Side-chain replacements in a nanobody facing a STAS-like domain-containing protein

The target is a STAS-like domain-containing protein from Comamonadaceae, and the binder is a nanobody; residues are numbered sequentially along each chain shown.

Target sequence: MMSLTQLSLHQLALGPSGQGSALGSRARAVGLRRQVEAALEEGSKVVLDFDGVQATQSFVDELIGVVVLERGPDVLRQVSFKRCSTDMKAIVSFVVSDRAKQHLASLA

Starting nanobody: QVQLVESGGGLVQAGGSLRLSCAASGFTISYGIVYWYRQAPGKEREWVAAIFVFMNSTEYADSVKGRFTISRDNAKNTVYLQMNSLKPEDTAVYYCYVLTVDEYWGQGTQVTVSA

Structure prediction before any mutation:
Amino acid sequence: MMSLTQLSLHQLALGPSGQGSALGSRARAVGLRRQVEAALEEGSKVVLDFDGVQATQSFVDELIGVVVLERGPDVLRQVSFKRCSTDMKAIVSFVVSDRAKQHLASLA
Amino acid sequence: QVQLVESGGGLVQAGGSLRLSCAASGFTISYGIVYWYRQAPGKEREWVAAIFVFMNSTEYADSVKGRFTISRDNAKNTVYLQMNSLKPEDTAVYYCYVLTVDEYWGQGTQVTVSA
């Protein structure tokens, strides 16, 4: 039976007080990435919910870019991106495209 | 070798339909953004539609909402623009633009809608 892991990113992108991206968001991106990695190792689907989130490119890269780089872009079959603004979709697409290209180049 | 090729343009009467294709070879579009632009004679190039490919998320200019639908076929490395209820005002050269870490432009396909 496939399980589902849903991660709400709202509070991390806004910081503890909700005042926008905080300096602590990098450490939380690493923590969330480890949850994503654990779920992927178990064969679970992961839902990344970006409701109200304006994360930086570096946050997105740490969260999912590193995973794509290390494991390859096929992991994205187990990952869904929900409620992204247009700007967030562009950032996610850029990060994923860049890291997928790097992963595939490393296999050559 | 890298190629981005549009096809499916032509002459159609108002109210008709056309399906444009944007096929890539030599690179994958699966993780990028594919835009459709158009340029009518004497006018600036304007954005028509976009798809964030792996998310299968689409966006449309107000002038085409409800009439145009963008879709993907990742197995064929191809994006489509289904254009319905065509109007003479839709007459233009349609360009496919793909943004990954690199950018790629197609050479364009002519769409002509007669009254």
């Amino acid at each position: 039976m496939m399980s589902l892991t849903q991660l709400s990113l709202h509070q991390l992108a806004l910081g503890p007080s909700g005042q926008g991206s905080a300096l602590g968001s990098r450490a939380r991106a690493v923590g969330l990435r480890r949850q994503v990695e654990a779920a992927l190792e178990e064969g679970s689907k992961v839902v990344l919910d970006f409701d109200g989130v304006q994360a930086t490119q570096s946050f997105v890269d740490e969260l999912i870019g590193v995973v794509v780089l290390e494991r390859g872009p096929d992991v994205l079959r187990q990952v869904s991106f929900k409620r992204c603004s247009t700007d967030m979709k562009a950032i996610v697409s850029f990060v994923v495209s860049d890291r997928a290209k790097q992963h595939l180049a490393s296999l050559a | 070798q890298v190629q981005l090729v549009e096809s499916g343009g032509g002459l159609v009467q108002a109210g008709g339909s056309l399906r444009l294709s944007c096929a890539a070879s030599g690179f994958t579009i699966s993780y990028g953004i594919v835009y459709w632009y158009r340029q009518a004679p004497g006018k600036e190039r304007e954005w028509v539609a976009a798809i964030f490919v792996f998310m299968n998320s689409t966006e449309y200019a107000d002038s085409v909402k409800g009439r145009f639908t963008i879709s993907r076929d990742n197995a064929k490395n191809t994006v489509y623009l289904q254009m319905n209820s065509l109007k003479p005002e839709d007459t233009a050269v349609y360009y496919c633009y793909v943004l990954t870490v690199d950018e790629y432009w197609g050479q364009g396909t002519q769409v002509t809608v007669s009254a």

Both the structures and the effects on binding described here are computed estimates, and none has been tested by experiment.

The first mutant, I33V+S57D, changes one residue in CDR1 and one in CDR2 of the starting nanobody. Ile33 rests against target residues Ala90 and Ser93, while Ser57 touches target Lys89 and shares a hydrogen bond with it. The pair is predicted to improve binding, and it becomes the running best. Asp57 stays in contact with Lys89 and now forms a salt bridge with it, whereas the shorter Val33 keeps only a light contact with Ser93. The likely gain is the negative charge placed beside a positive one, although the two replacements are not separated here.

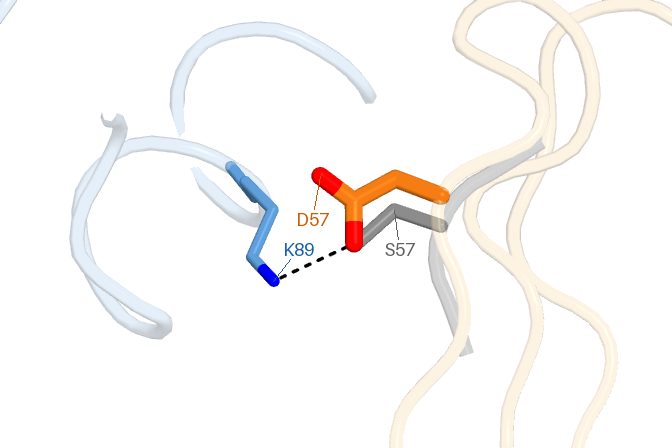
Close-up of S57D, with the old side chain in gray, the new one in orange and target residue Lys89 in blue. Here and below, any dashes link polar atoms that lie close in one sampled model; the discussion ignores those that don't recur across predictions.

The next mutant, Y31F+F52Q, starts from that design. Tyr31, in CDR1, lies against target residues Pro73, Leu76, Val96, Ser97 and Ala100. Phe52, in CDR2, covers Lys89 and Ala90. Together the replacements are predicted to impair binding severely, so the running best is unchanged. Neither new side chain is placed reliably by the model, so no new contacts can be described. Phe31 lacks the tyrosine hydroxyl and Gln52 gives up an aromatic ring for a polar chain; either loss could contribute, and the pair does not show which matters more.

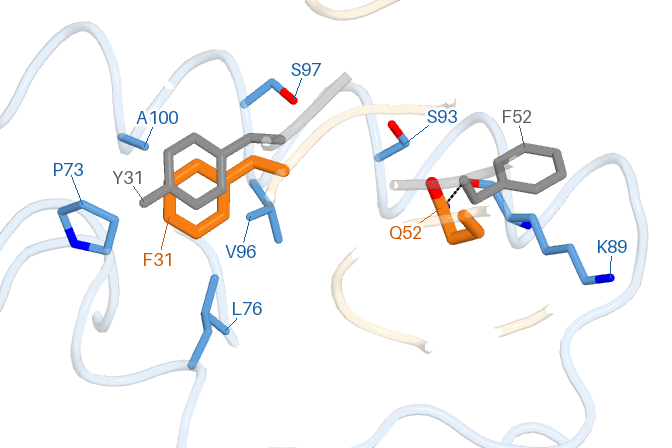
Close-up of Y31F and F52Q, with target residues including Pro73, Leu76, Lys89 and Val96.

L99K is a single replacement in CDR3. Leu99 has no steady contact with the target in the running best. The mutant is nevertheless predicted to improve binding, and Lys99 is carried forward alongside Val33 and Asp57. The new lysine has no steady target contact either, so the modeled interface does not explain the gain. What can be said is that a greasy side chain gives way to a charged one at a position that does not appear to touch the target.

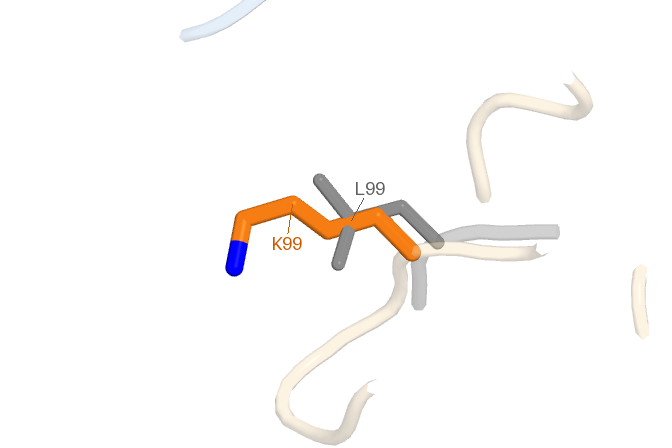
Close-up of L99K, where no target residue is close enough to be drawn.

M55D turns to the middle of CDR2. Met55 sits against target residues Lys89 and Val92, one charged and one greasy. The replacement is predicted to impair binding by a wide margin, and the running best stands. Asp55 has no dependable position in the model. An acid might seem a natural partner for Lys89, but aspartate is short and charged, and it probably cannot replace the greasy contact that methionine makes with Val92.

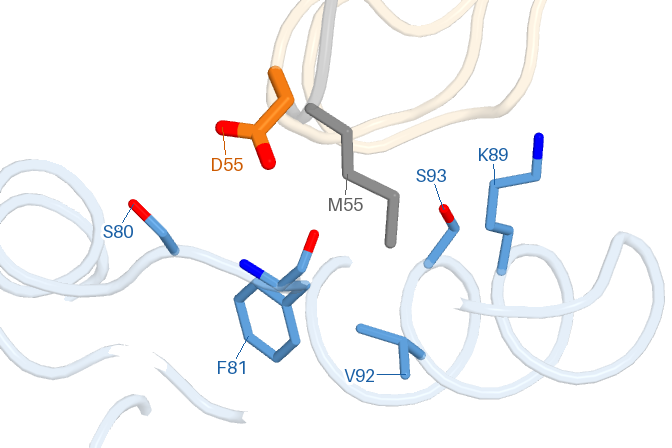
Close-up of M55D, laid onto the pose of the earlier design, with target residues including Phe81, Lys89 and Val92.

E59L+T100A combines a CDR2 replacement with one in CDR3. Glu59 forms a salt bridge with target Lys89 and both touches and hydrogen-bonds to Thr86. Thr100 makes only light contact with Phe94 and Ser97. The mutant is predicted to impair binding greatly and is not kept. The model gives no trustworthy placement for either new residue. Leucine carries no charge and cannot form a salt bridge with Lys89, which is a plausible source of the loss, but a contribution from Ala100 cannot be excluded.

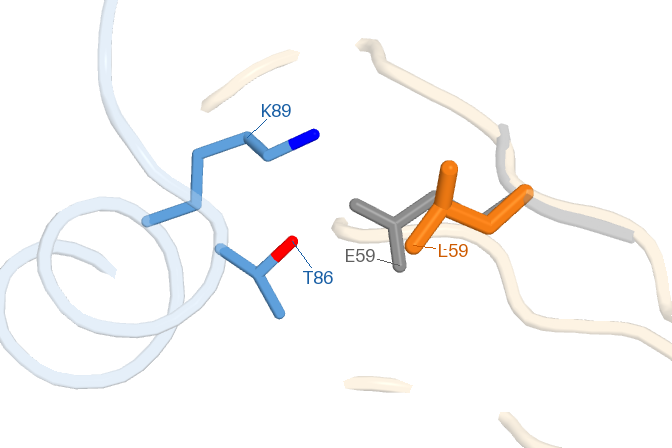
Close-up of E59L, laid onto the pose of the earlier design, with target residues Thr86 and Lys89.

Y31Q+V101N replaces one residue in CDR1 and one in CDR3. Tyr31 has its broad contact with Pro73, Leu76, Val96, Ser97 and Ala100, and Val101 lies against target residues Phe94 and Asp98. This mutant, too, is predicted to impair binding heavily, leaving the running best in place. Neither Gln31 nor Asn101 settles into a position that can be trusted. Both replacements put a polar amide where the binder had a side chain facing at least some greasy target surface, which may be poorly suited to it; their separate effects remain unknown.

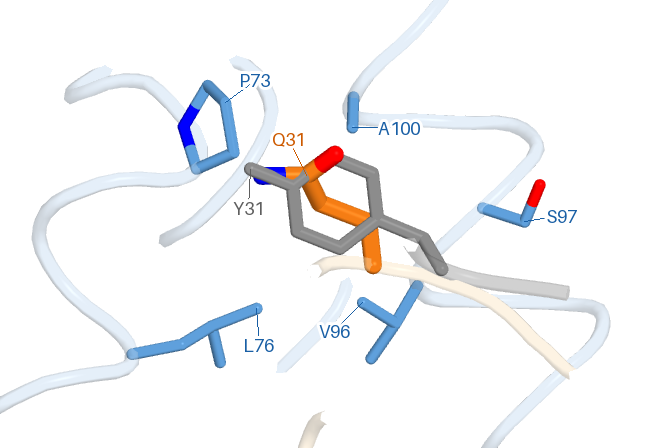
Close-up of Y31Q, with target residues Pro73, Leu76, Val96, Ser97 and Ala100.

G32Q adds a side chain at a CDR1 position that has none. Gly32 only grazes target Ser97. The replacement is predicted to impair binding strongly, and glycine is retained. Gln32 still does no more than graze Ser97, but contacts shift around it. Phe54 gains Ser93 and Met55 gains Phe81, while Phe52 loses Ala90, Val101 loses Phe94, and Asp57 loses its packing against Lys89. A likely reading is that the added bulk disturbs its neighbors without earning a useful contact of its own.

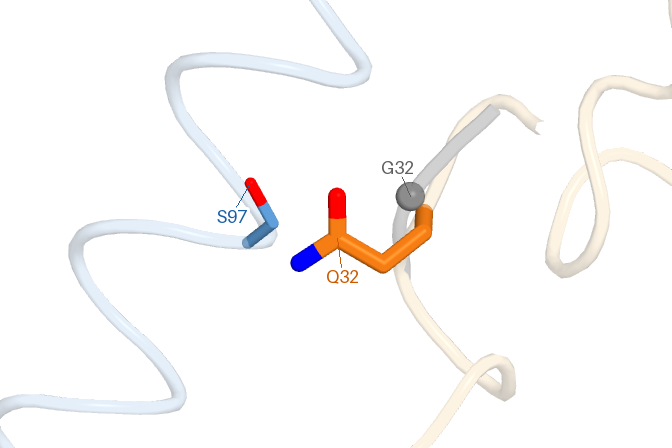
Close-up of G32Q, with target residue Ser97.

F52V+F54M replaces two aromatic residues of CDR2. Phe52 covers target residues Lys89 and Ala90, and Phe54 reaches Leu76, Phe81, Val92 and Val96. The mutant is predicted to impair binding by a large amount, and both phenylalanines stay. The model is not sure where Val52 or Met54 lies. Both are still greasy, so greasiness alone does not appear to be enough; the missing aromatic rings are the probable cause, though the pair does not say which ring counts for more.

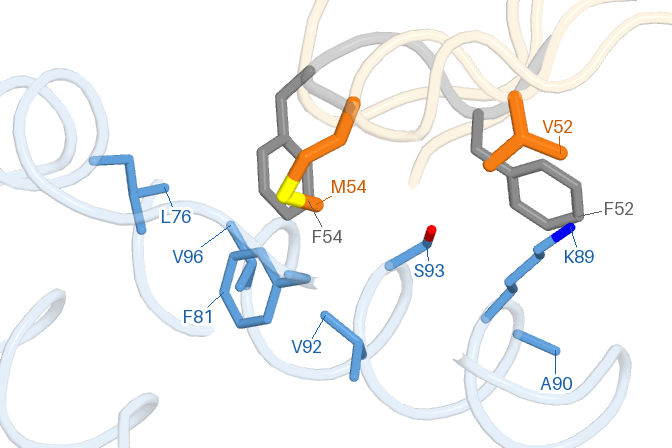
Close-up of F54M and F52V, with target residues including Leu76, Phe81, Lys89 and Val96.

V33Q+E59Y returns to two positions already seen in other combinations. Val33 lightly touches target Ser93, and Glu59 has its salt bridge to Lys89 together with its contact and hydrogen bond to Thr86. The outcome is a severe predicted impairment of binding, and neither replacement is adopted. No confident position emerges for Gln33 or Tyr59. Tyrosine is large and can hydrogen-bond, but it does not supply the negative charge that pairs with Lys89. That may be costly, with the share due to Gln33 left open.

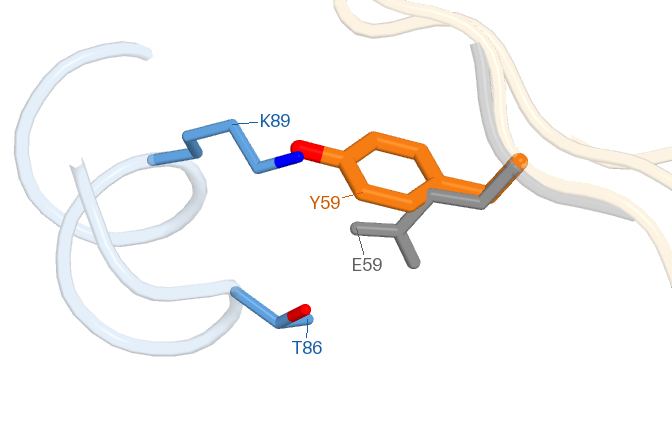
Close-up of E59Y, laid onto the pose of the earlier design, with target residues Thr86 and Lys89.

Y31S is a single replacement, so it tests the CDR1 tyrosine by itself. Tyr31 touches Pro73, Leu76, Val96, Ser97 and Ala100 on the target. Its loss is predicted to impair binding profoundly, and the running best does not change. Ser31 cannot be located with confidence. Serine keeps a hydroxyl group but has no aromatic ring and little bulk, so a hydroxyl alone is evidently not an adequate substitute in the model.

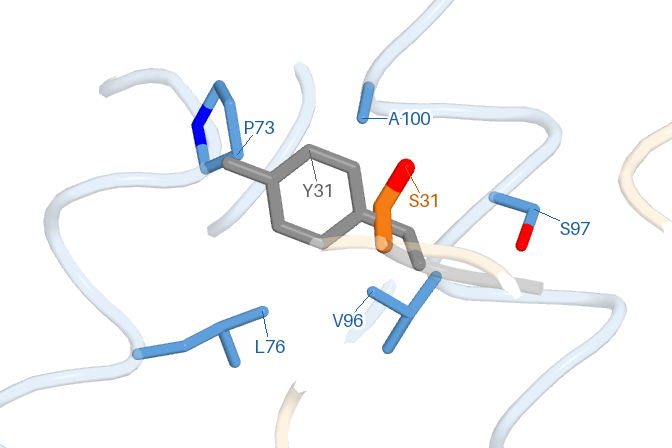
Close-up of Y31S, with target residues Pro73, Leu76, Val96, Ser97 and Ala100.

Y31D+F52Y again changes CDR1 and CDR2 together. Tyr31 has the same five target neighbors, and Phe52 rests on Lys89 and Ala90. The mutant is predicted to impair binding very markedly and is dropped. The modeled positions of Asp31 and Tyr52 are both uncertain. Asp31 brings a charge and removes the ring from a largely greasy patch, which is a reasonable explanation for much of the damage. Whether the hydroxyl added at position 52 also hurts cannot be told from this pair.

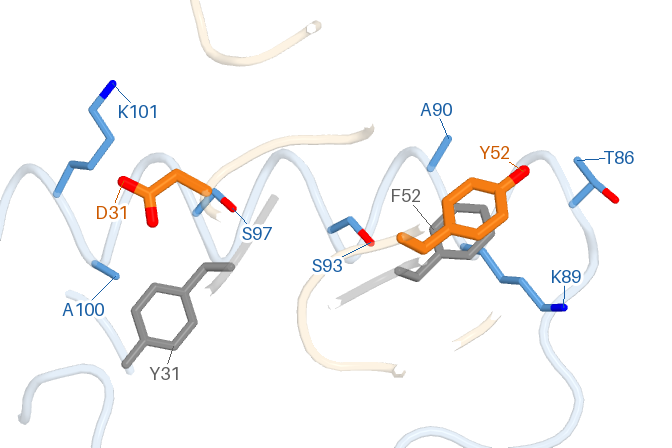
Close-up of Y31D and F52Y, with target residues including Lys89, Ala90, Ser97 and Ala100.

G32Y places a large aromatic residue at the CDR1 glycine, which only brushes against target Ser97. The mutant is predicted to impair binding drastically, so Gly32 remains. The new tyrosine has no position the model supports with confidence. As with glutamine at this site, the simplest inference is that there is little room for a side chain here, whether it is polar or aromatic.

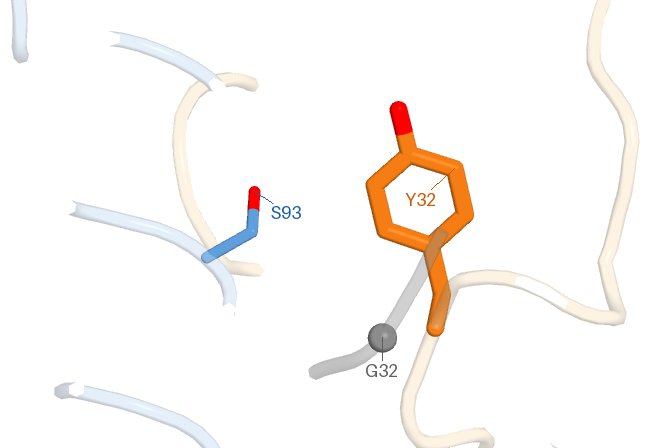
Close-up of G32Y, with target residue Ser93.

V33M+F54V enlarges one greasy residue in CDR1 and shrinks another in CDR2. Val33 has its slight contact with Ser93, and Phe54 spans Leu76, Phe81, Val92 and Val96. Binding is predicted to be impaired to a large degree, and the running best holds. Met33 now sits against both Ala90 and Ser93, but Val54 retains only Phe81 and Val96. Elsewhere, Tyr31 loses Val96, and Val101 loses Phe94 and Asp98. The smaller residue at 54 probably leaves part of the greasy surface uncovered, and the extra contact from Met33 does not make up for the combined losses.

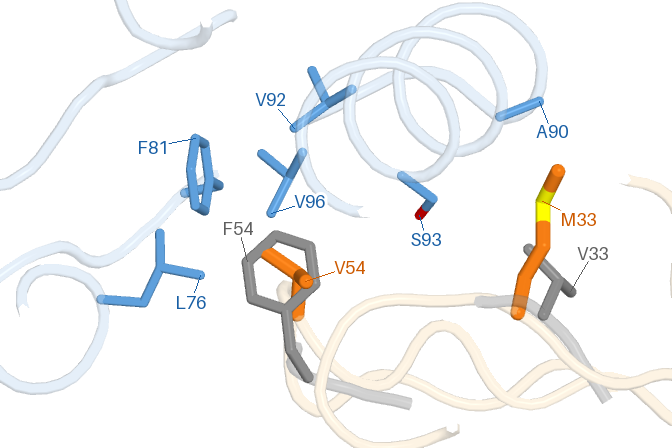
Close-up of F54V and V33M, with target residues including Leu76, Phe81, Ala90 and Val96.

Y31W exchanges one aromatic residue for another in CDR1. Tyr31 touches Pro73, Leu76, Val96, Ser97 and Ala100. The replacement is predicted to impair binding, plainly but less severely than Y31S, and tyrosine is kept. Trp31 reaches the same five target residues, so the list of contacts does not account for the drop. Tryptophan is larger and lacks the tyrosine hydroxyl, and either difference might make it a poorer fit.

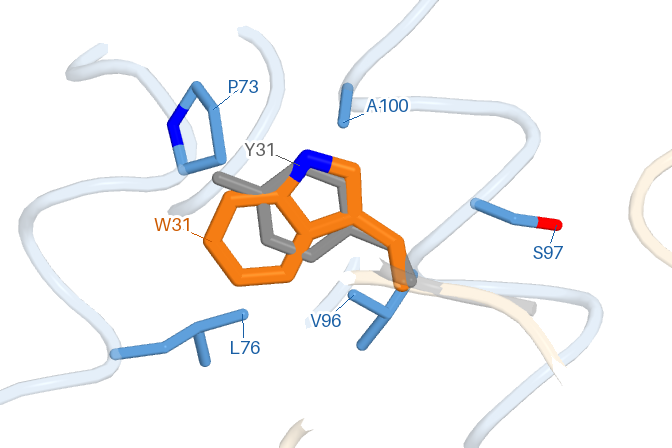
Close-up of Y31W, with target residues Pro73, Leu76, Val96, Ser97 and Ala100.

F54I examines the CDR2 phenylalanine without a second replacement. Phe54 contacts Leu76, Phe81, Val92 and Val96. The mutant is predicted to impair binding strongly, and Phe54 stays. Ile54 keeps Phe81, Val92 and Val96 but gives up Leu76. Met55 gains Phe81, while Tyr31 loses Val96 and Val101 loses both Phe94 and Asp98. Isoleucine is greasy but smaller and not aromatic, and it seems unable to cover this patch as fully as phenylalanine does.

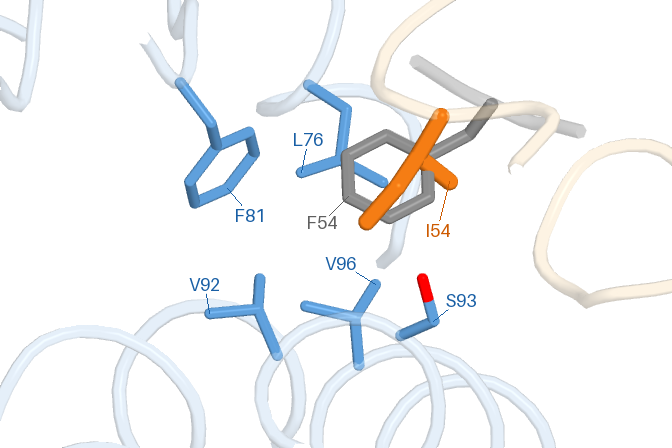
Close-up of F54I, with target residues including Leu76, Phe81, Val92 and Val96.

Y31I+E59L puts aliphatic residues at two positions that otherwise hold a tyrosine and an acid. Tyr31 has its five neighbors from Pro73 to Ala100, and Glu59 has its salt bridge to Lys89 and its hydrogen bond to Thr86. Together the replacements are predicted to impair binding very strongly, and neither is carried forward. Their side chains have no firm placement in the model. The pair removes both an aromatic ring and a negative charge, and both losses plausibly matter, but their shares cannot be divided.

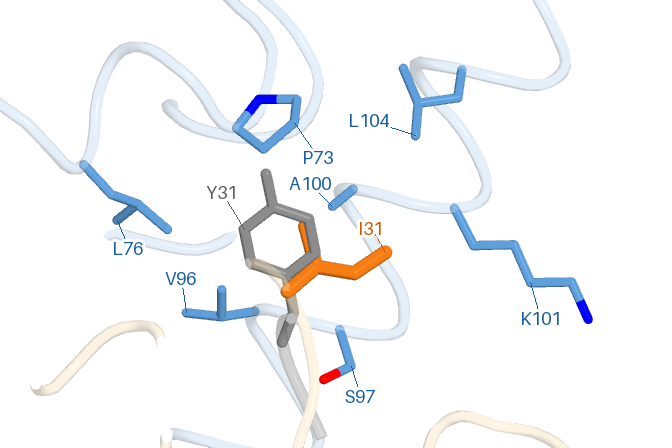
Close-up of Y31I, with target residues including Pro73, Leu76, Val96 and Ala100.

F52L tests the other CDR2 phenylalanine alone. Phe52 lies over target residues Lys89 and Ala90. The replacement is predicted to impair binding severely, and the running best persists. Leu52 is not assigned a reliable position. Since leucine is also greasy, the loss points toward the ring itself, or the shape it provides, as the feature that suits this spot.

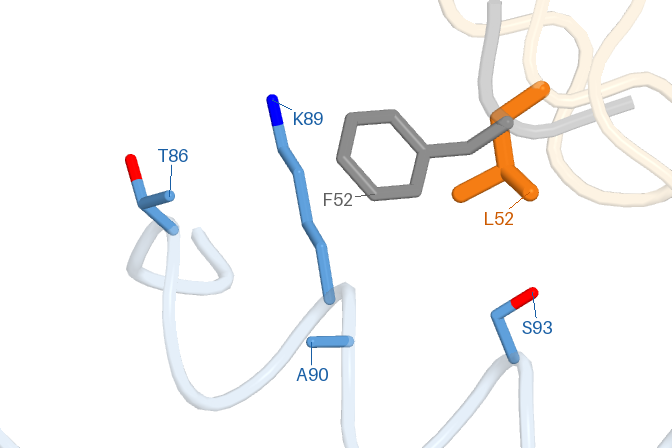
Close-up of F52L, with target residues Thr86, Lys89, Ala90 and Ser93.

F52W+T100S pairs a larger aromatic residue in CDR2 with a small change in CDR3. Phe52 covers Lys89 and Ala90, and Thr100 lightly touches Phe94 and Ser97. The mutant is predicted to impair binding substantially, far below the running best, which is left as it is. Trp52 keeps Lys89 but loses Ala90, and Ser100 has the same light contacts as threonine. Phe54 gains Ser93, but Glu59 loses its contact and hydrogen bond with Thr86, and Val101 loses Phe94. Tryptophan's extra size may disturb the surrounding contacts, although the effect of T100S is not isolated.

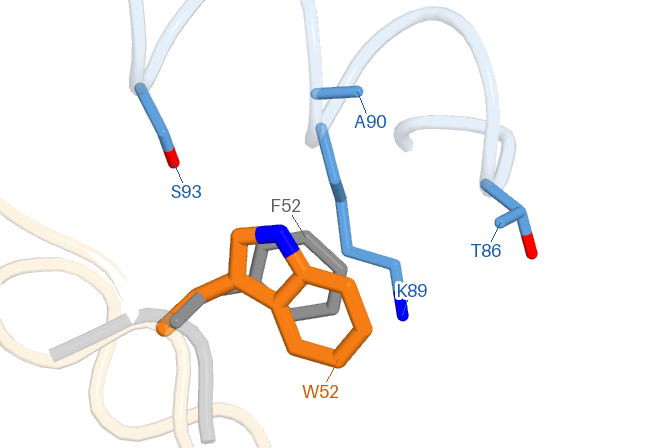
Close-up of F52W, with target residues Thr86, Lys89, Ala90 and Ser93.

The best design overall is therefore the starting nanobody with I33V+S57D+L99K. It is predicted to bind far better than the starting design, and its modeled interface carries moderate confidence.

Final nanobody: QVQLVESGGGLVQAGGSLRLSCAASGFTISYGVVYWYRQAPGKEREWVAAIFVFMNDTEYADSVKGRFTISRDNAKNTVYLQMNSLKPEDTAVYYCYVKTVDEYWGQGTQVTVSA

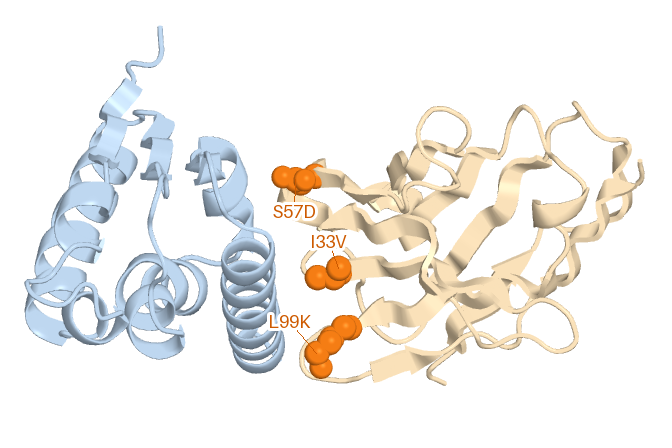
The whole final complex, with the target in pale blue, the binder in pale orange and the side chains that differ from the start as orange spheres.

Taken together, the predictions favor a binder that sets aromatic residues against the greasy parts of this target and acids beside its Lys89. In CDR1, position 31 favors tyrosine. Serine alone is strongly unfavorable and tryptophan alone is milder but still worse; phenylalanine, glutamine, aspartate and isoleucine appear only in poor combinations. Position 32 favors glycine, since both larger residues tried there are costly.

In CDR2, positions 52 and 54 favor phenylalanine. Leucine at 52 and isoleucine at 54 each fail alone in the predictions, so a merely greasy side chain is not a sufficient replacement. Position 55 favors methionine over aspartate, even though Lys89 is nearby. Negative charge is better placed at 57 and 59, where Asp57 and Glu59 both form salt bridges with Lys89. The evidence for these two is less direct: S57D arrived together with I33V, and every replacement of Glu59 was tested with another change.

The remaining positions call for more caution. Val33 belongs to the best design, but its own effect is unknown. Val101 touches Phe94 and Asp98, yet its only replacement came with a change at Tyr31. Asp102 forms a salt bridge with target Lys101 and was never varied, so its importance is only inferred. Lys99 is favored without any contact to explain it. For this target, the predictions advise against trimming the aromatic residues, filling the space at Gly32, or moving an acid to position 55 simply because a lysine is close.